Interviewer: Which surface of the target does this binder cover?

Designer: Mostly a set of strands and nearby loops on the [ribosomal protein bS18]-alanine N-acetyltransferase from Deferribacterales. The 67-residue minibinder meets them with its first strand and second helix. Every structure and verdict here comes from computation, with nothing measured at the bench.

Interviewer: The target sequence is MIRDVLADDLESVTEIERASFKKPWSKTDFETEIERERSIFKLLEEDGAVCGYFVVYTVLDESELADIAVSPKHRGKGYGRLLLAEAVRSADKASVMFLEVAVDNFSAVGLYESFGFEKVGYIKDYYGQDNDAYIMKLNINGEVRNVEKQY

The starting binder is MRTITIEAMSGRAVRFTAEDDGSDAELYEQVLEYYETLDPDDEEDLELIWAAKILLGHLDREERKAQ

Each mutant is compared with the template, the best design so far. What does R2Y+I4F+E47I+L55Y do?

Designer: It is predicted to be very harmful. In the template, strand residue Ile4 rests on the target's Ile123 and Asp125, and helix residue Glu47 on its Val120. The mutant cannot be placed reliably, so its contacts are unknown.

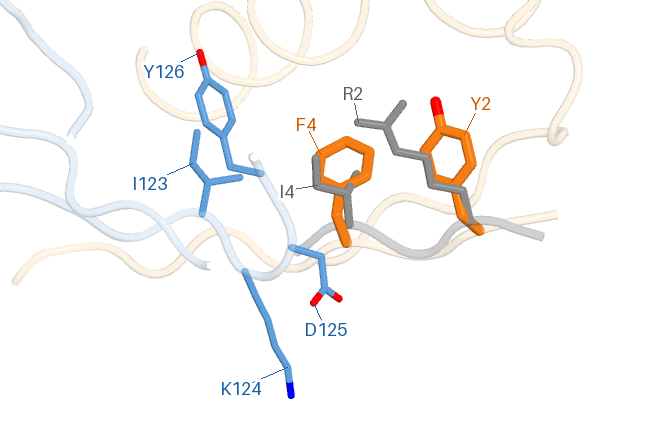
I4F and R2Y overlaid on the template's pose near target Ile123 and Asp125, with old side chains gray, new ones orange and target residues blue. Here and below, any dashes link polar atoms that lie close in one sampled model; the text counts only contacts that most of the models share.

Interviewer: What about V31T+Y35I+A51M+H58K?

Designer: This one is less likely to bind, by the model. On the second helix, Met51 reaches target Val120, Gly121 and Ile135, where alanine made little contact, and Lys58 keeps histidine's hold on target Tyr126. However, binder Ile4, Glu47 and Trp50 each lose some packing. The two first-helix substitutions make no lasting contact.

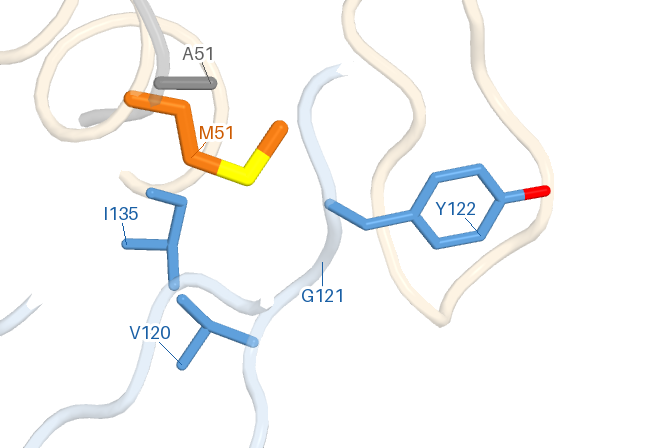
A51M beside target Val120, Gly121 and Ile135.

Interviewer: And M9L+I54M+L55Y?

Designer: Binding becomes far less likely in the model. Loop residue Met9 originally lies against target Lys119 and Val120, and helix residue Ile54 against target Phe98, Glu100, Tyr126 and Ile135. No dependable arrangement emerges to show what replaces this packing.

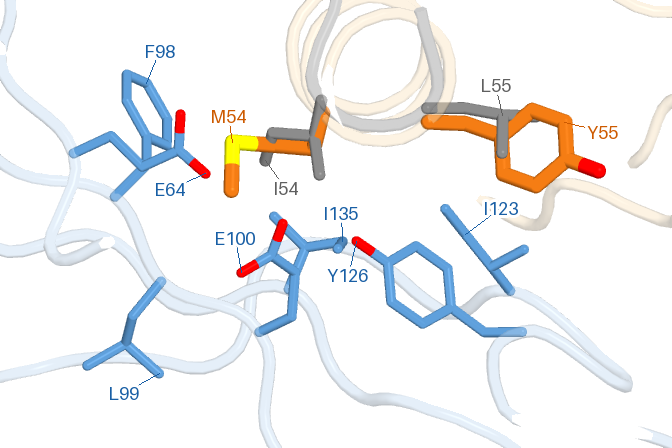
I54M and L55Y near target Phe98, Glu100, Ile123 and Tyr126.

Interviewer: How does T5K+M9E+A51M+H58K fare?

Designer: The prediction is strongly harmful, with no settled position on the target. Binder Thr5 normally pairs its backbone with target Lys124. Putting a charge where Met9 covered target Val120 may be costly, though that substitution is not isolated.

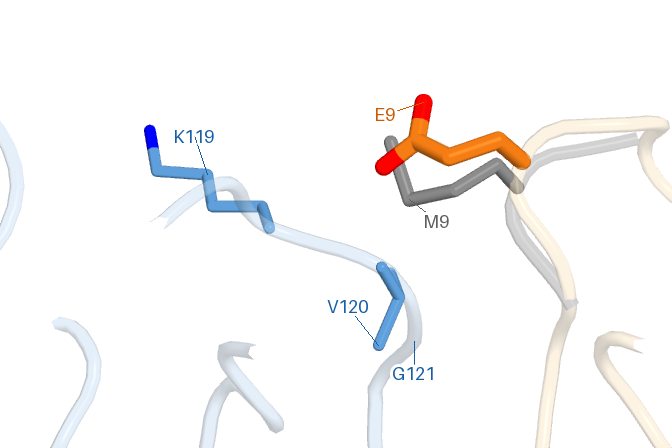
M9E beside target Lys119, Val120 and Gly121.

Interviewer: What happens with I6Y+E7Y+E47A?

Designer: It is much less likely to bind, by the model, and its placement is uncertain. The template's Ile6 sits against target Ile123, while its Glu7 pairs backbones with target Tyr122. Two bulky rings might disturb this strand pairing.

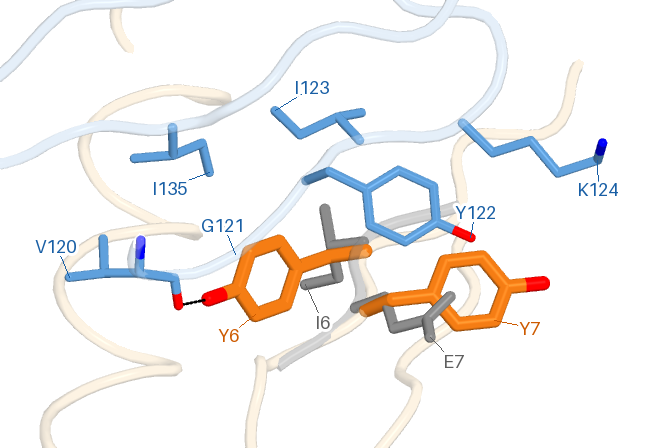
I6Y and E7Y near target Tyr122, Ile123 and Lys124.

Interviewer: And T5W+I6E+W50L?

Designer: These are predicted to do severe harm. Binder Trp50, on the second helix, spans target Phe98, Val120 and Lys137. Leucine offers less surface, and glutamate seems a poor partner for target Ile123, but there is no trustworthy complex to confirm either idea.

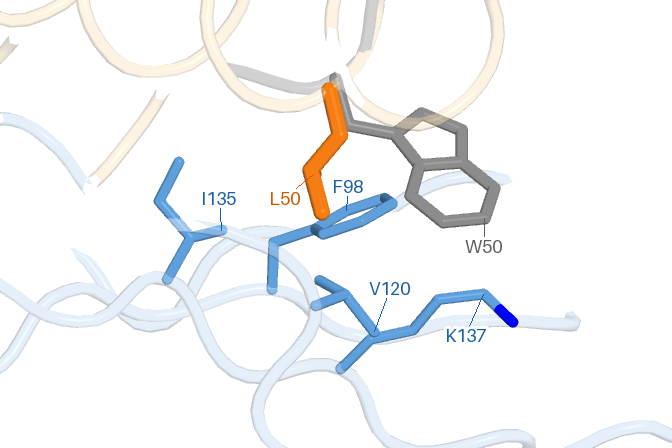
W50L overlaid on the template's pose near target Phe98, Val120 and Lys137.

Interviewer: What of G22I+I54M+H58K?

Designer: The model makes it far less likely to bind. Compared with isoleucine, Met54 gains target Glu64 and Leu99 but leaves Tyr126, and binder Lys58 lacks histidine's hydrogen bond to that tyrosine's backbone. Binder position 22 stays off the target, although replacing glycine could strain its loop.

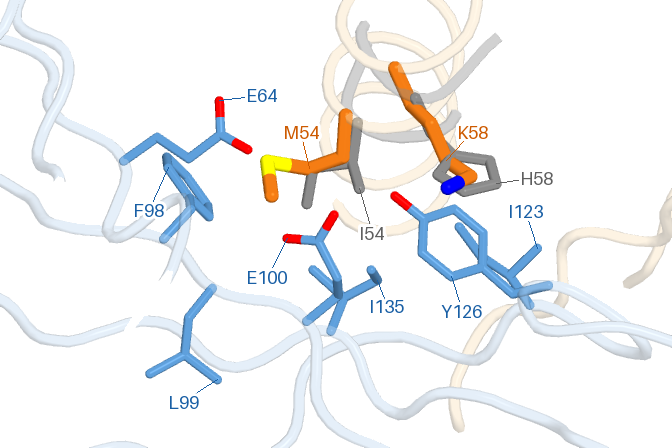
I54M and H58K near target Glu64, Phe98 and Tyr126.

Interviewer: How about A8L+L46Y+A51M?

Designer: This is predicted to be helpful, and it becomes the template. On the second helix, Leu46 had no stable partner, whereas Tyr46 hydrogen-bonds to target Glu62 and leans on its Phe98. Met51 fills space against target Gly121, Tyr122 and Ile135. Binder Leu8 only grazes the surface, but neighbouring Met9 gains a backbone hydrogen bond to target Val120. The longer helix side chains plausibly outweigh some packing lost by binder Ile4 and Trp50, though A51M also appeared in two harmful combinations.

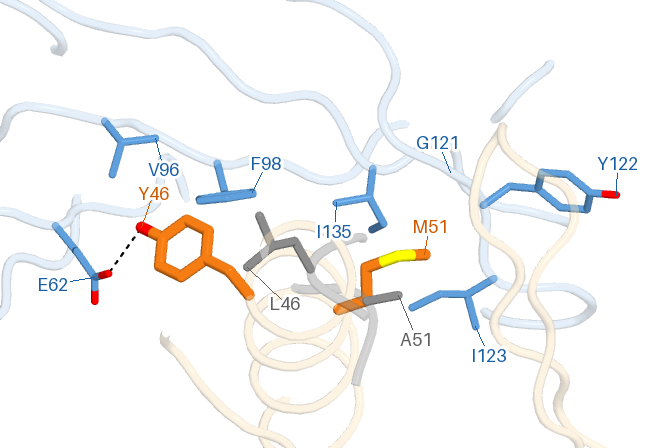
A51M and L46Y near target Glu62, Phe98, Tyr122 and Ile135.

Interviewer: What does A18G+D24V+K65A do?

Designer: It is more likely to bind, by the model, so all three carry forward. The contacts do not explain why. Positions 18 and 24, in the binder's second strand and first helix, stay clear of the target, and Ala65 gives up lysine's hydrogen bond to the backbone of target Pro24.

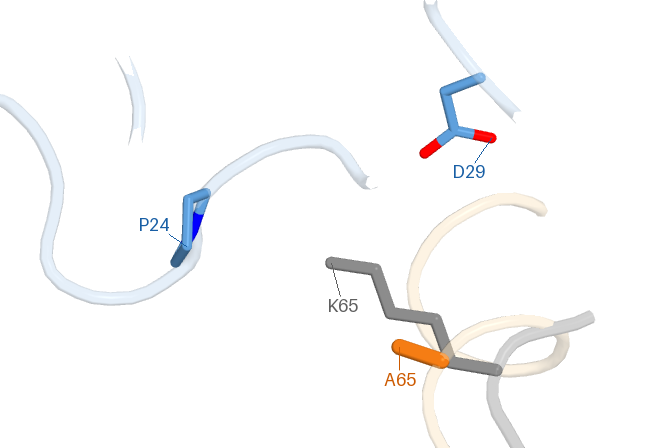
K65A with target Pro24 and Asp29.

Interviewer: And L8I+W50Y+L55I?

Designer: That set is predicted to be very harmful. Tyr50 hydrogen-bonds to target Glu64 and Glu100 but lacks tryptophan's contact with target Glu62. Ile55 loses leucine's contact with target Tyr126, and binder Met51 and Ile54 each lose a partner. The new hydrogen bonds apparently cannot repay the disturbed packing.

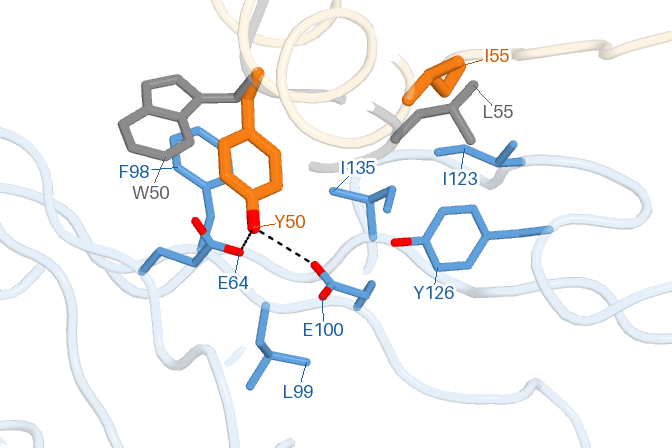
W50Y and L55I near target Glu64, Phe98, Glu100 and Tyr126.

Interviewer: What comes of T3A+E7Q+M51E?

Designer: Modelled binding is far less likely, with no clear docking position. Glutamine could in principle keep the backbone pairing of binder Glu7. A likelier problem is a charge where Met51 nestled against target Gly121, Tyr122 and Ile135, since burying a carboxylate strips away its water.

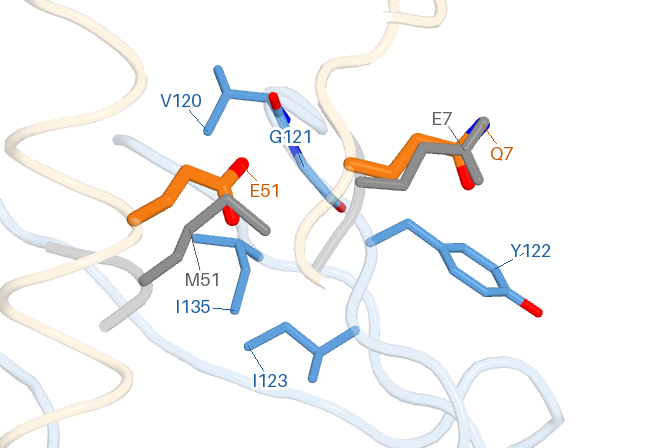
M51E and E7Q near target Gly121, Tyr122 and Ile135.

Interviewer: And E47R+M51Q+H58M+E62D?

Designer: The predicted harm is large, and the complex is unresolved. Arginine would put a positive charge where the template's Glu47 forms a salt bridge with target Lys137. Glutamine makes binder position 51 polar, and methionine cannot reproduce the hydrogen bond from His58 to target Tyr126. Any of these could contribute.

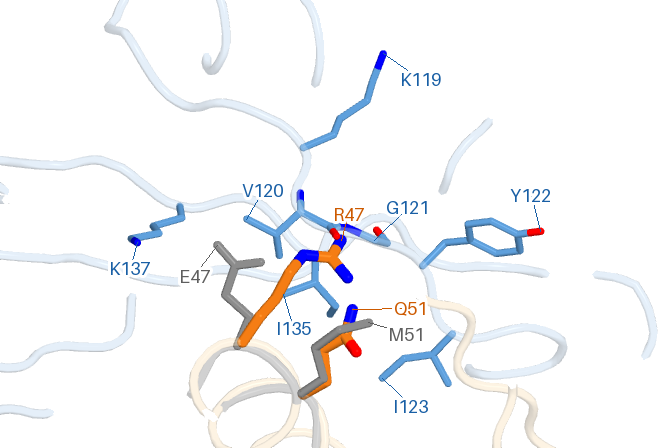
E47R and M51Q overlaid on the template's pose near target Val120, Ile135 and Lys137.

Interviewer: How does I6V+M9I+R61K+R64I turn out?

Designer: It is much less likely to bind, by the model. Val6 still meets target Ile123, and Ile9 keeps the backbone bond to target Val120 but no longer covers Lys119 or Gly121. Near the helix's end, Lys61 only brushes target Trp25, where arginine packed, and Ile64 loses the salt bridge to target Asp29. Several small losses may add up.

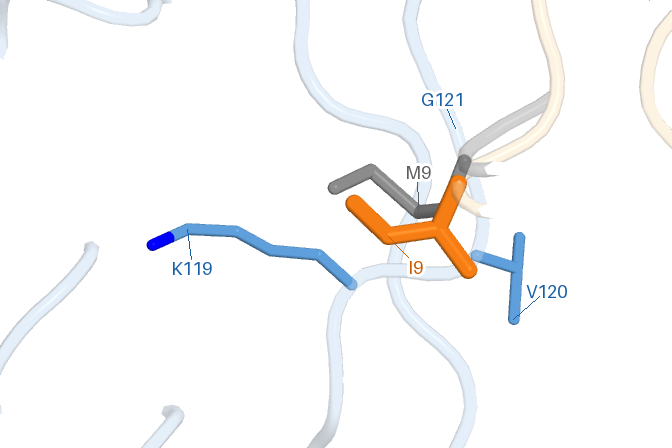
M9I beside target Lys119, Val120 and Gly121.

Interviewer: What about L8F+Y46H+I54N+R61I?

Designer: It is predicted to be highly harmful. The template uses Tyr46 against target Glu62 and Phe98, Ile54 against target Glu100, Tyr126 and Ile135, and Arg61 against target Trp25. Shorter or more polar replacements could weaken all three patches, but the mutant's position is too uncertain to tell.

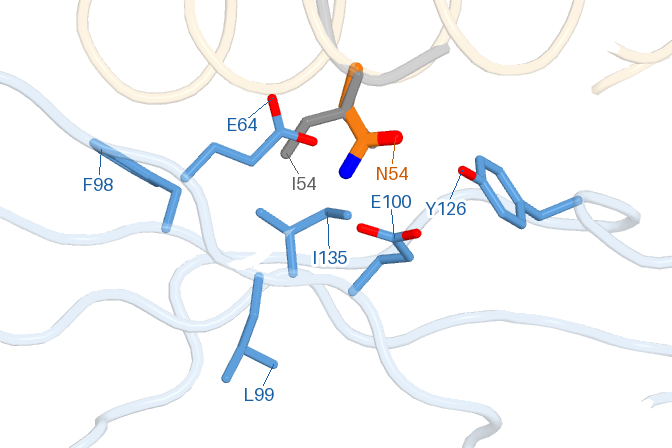
I54N overlaid on the template's pose near target Glu100, Tyr126 and Ile135.

Interviewer: And I4L+E47W+M51V?

Designer: By the model, binding is far less likely, and no reliable fit appears. Tryptophan cannot keep the salt bridge from Glu47 to target Lys137. Valine, though nonpolar, is shorter than methionine and less suited to a helix, so it may leave target Ile135 poorly covered.

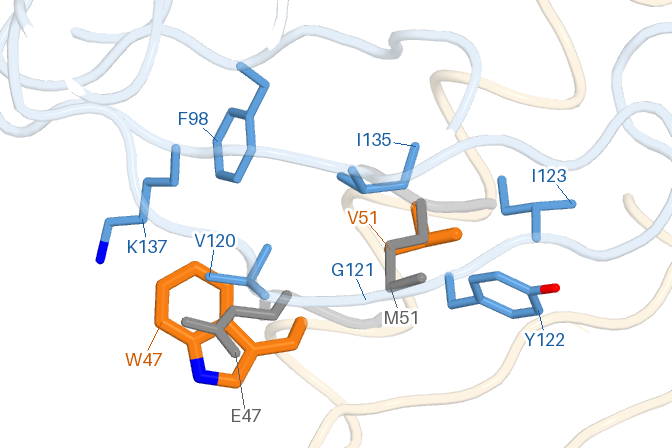
M51V and E47W near target Val120, Ile135 and Lys137.

Interviewer: What does H58K+R64S+A65K give?

Designer: A strongly harmful prediction. Lys58 retains the contacts with target Tyr126, but Ser64 drops the salt bridge to target Asp29, and binder Arg61 comes away from target Trp25. The restored Lys65 finds no partner. This suggests that the end of the helix matters.

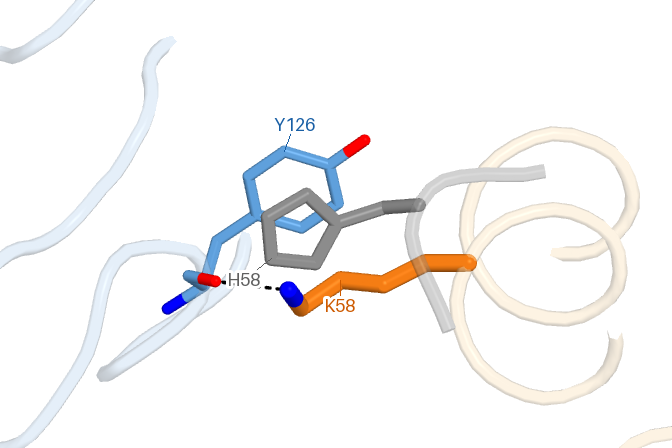
H58K beside target Tyr126.

Interviewer: How about V31T+E47L+G57R+D60E?

Designer: The combination is predicted to be helpful and becomes the template. Leu47 trades the salt bridge with target Lys137 for nonpolar contact with its Phe98, while staying on its Val120. Where glycine touched nothing, binder Arg57 reaches from the helix to lie against target Tyr57 and pair with target Glu64. Binder Thr31 and Glu60 make no stable contact, so the other two are the likelier contributors.

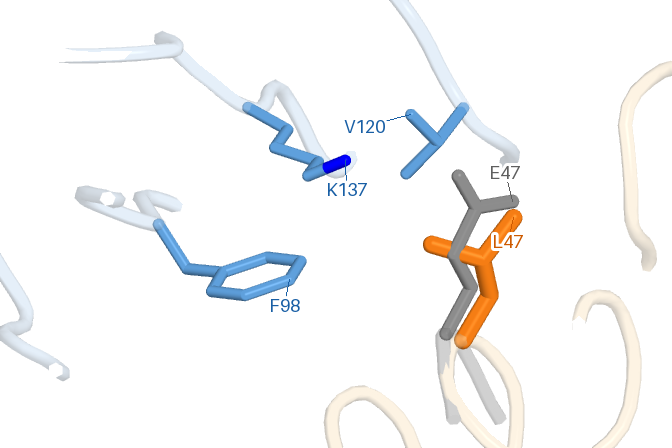
E47L near target Phe98, Val120 and Lys137.

Interviewer: And Y46W+W50L+R57I?

Designer: It is far less likely to bind, by the model. Trp46 leaves target Glu62 and Phe98 for Lys137, losing tyrosine's hydrogen bond. Leu50 keeps only target Phe98, and Ile57 merely skims target Glu64, with no salt bridge. The target's acidic patch seems to lose its partners.

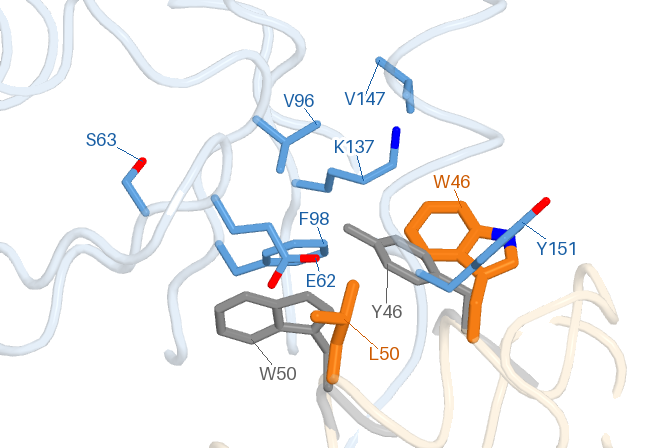
Y46W and W50L near target Glu62, Phe98 and Lys137.

Interviewer: Which design is best overall?

Designer: The one combining A8L+L46Y+A51M, A18G+D24V+K65A and V31T+E47L+G57R+D60E. It has a confidently predicted interface and, by the model, is far more likely to bind than the starting binder.

Its sequence is MRTITIELMSGRAVRFTGEDDGSVAELYEQTLEYYETLDPDDEEDYLLIWMAKILLRHLEREERAAQ

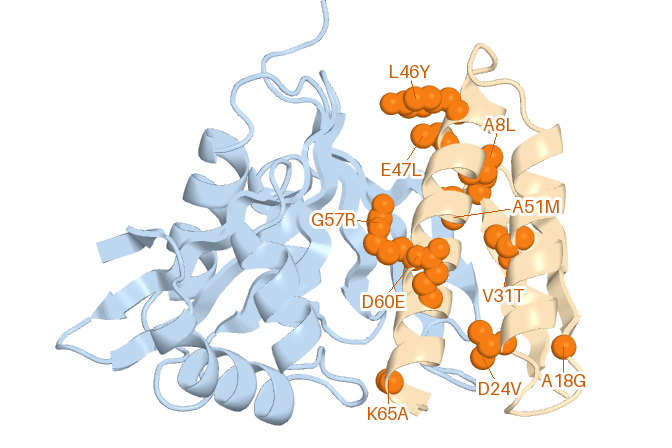
The whole final complex, with the target pale blue, the binder pale orange and side chains that differ from the start as orange spheres.

Interviewer: So what does this target want from a binder?

Designer: The predictions favor a strand and loop whose positions 5, 7 and 9 pair backbones with target Lys124, Tyr122 and Val120, with binder Ile6 and Met9 adding nonpolar cover. Alongside, they favor a helix laying hydrophobic Leu47, Trp50, Met51 and Ile54 over the target's patch around Phe98, Val120 and Ile135.

At the rim, they favor matched partners: Tyr46 hydrogen-bonding to target Glu62, His58 to target Tyr126, and arginines at 57, 61 and 64 meeting target Glu64, Trp25 and Asp29 respectively. They disfavor charged or polar side chains at binder positions 6, 9, 51 and 54, shrinking Trp50, and removing those arginines. Because the substitutions always come in groups, each preference remains an inference.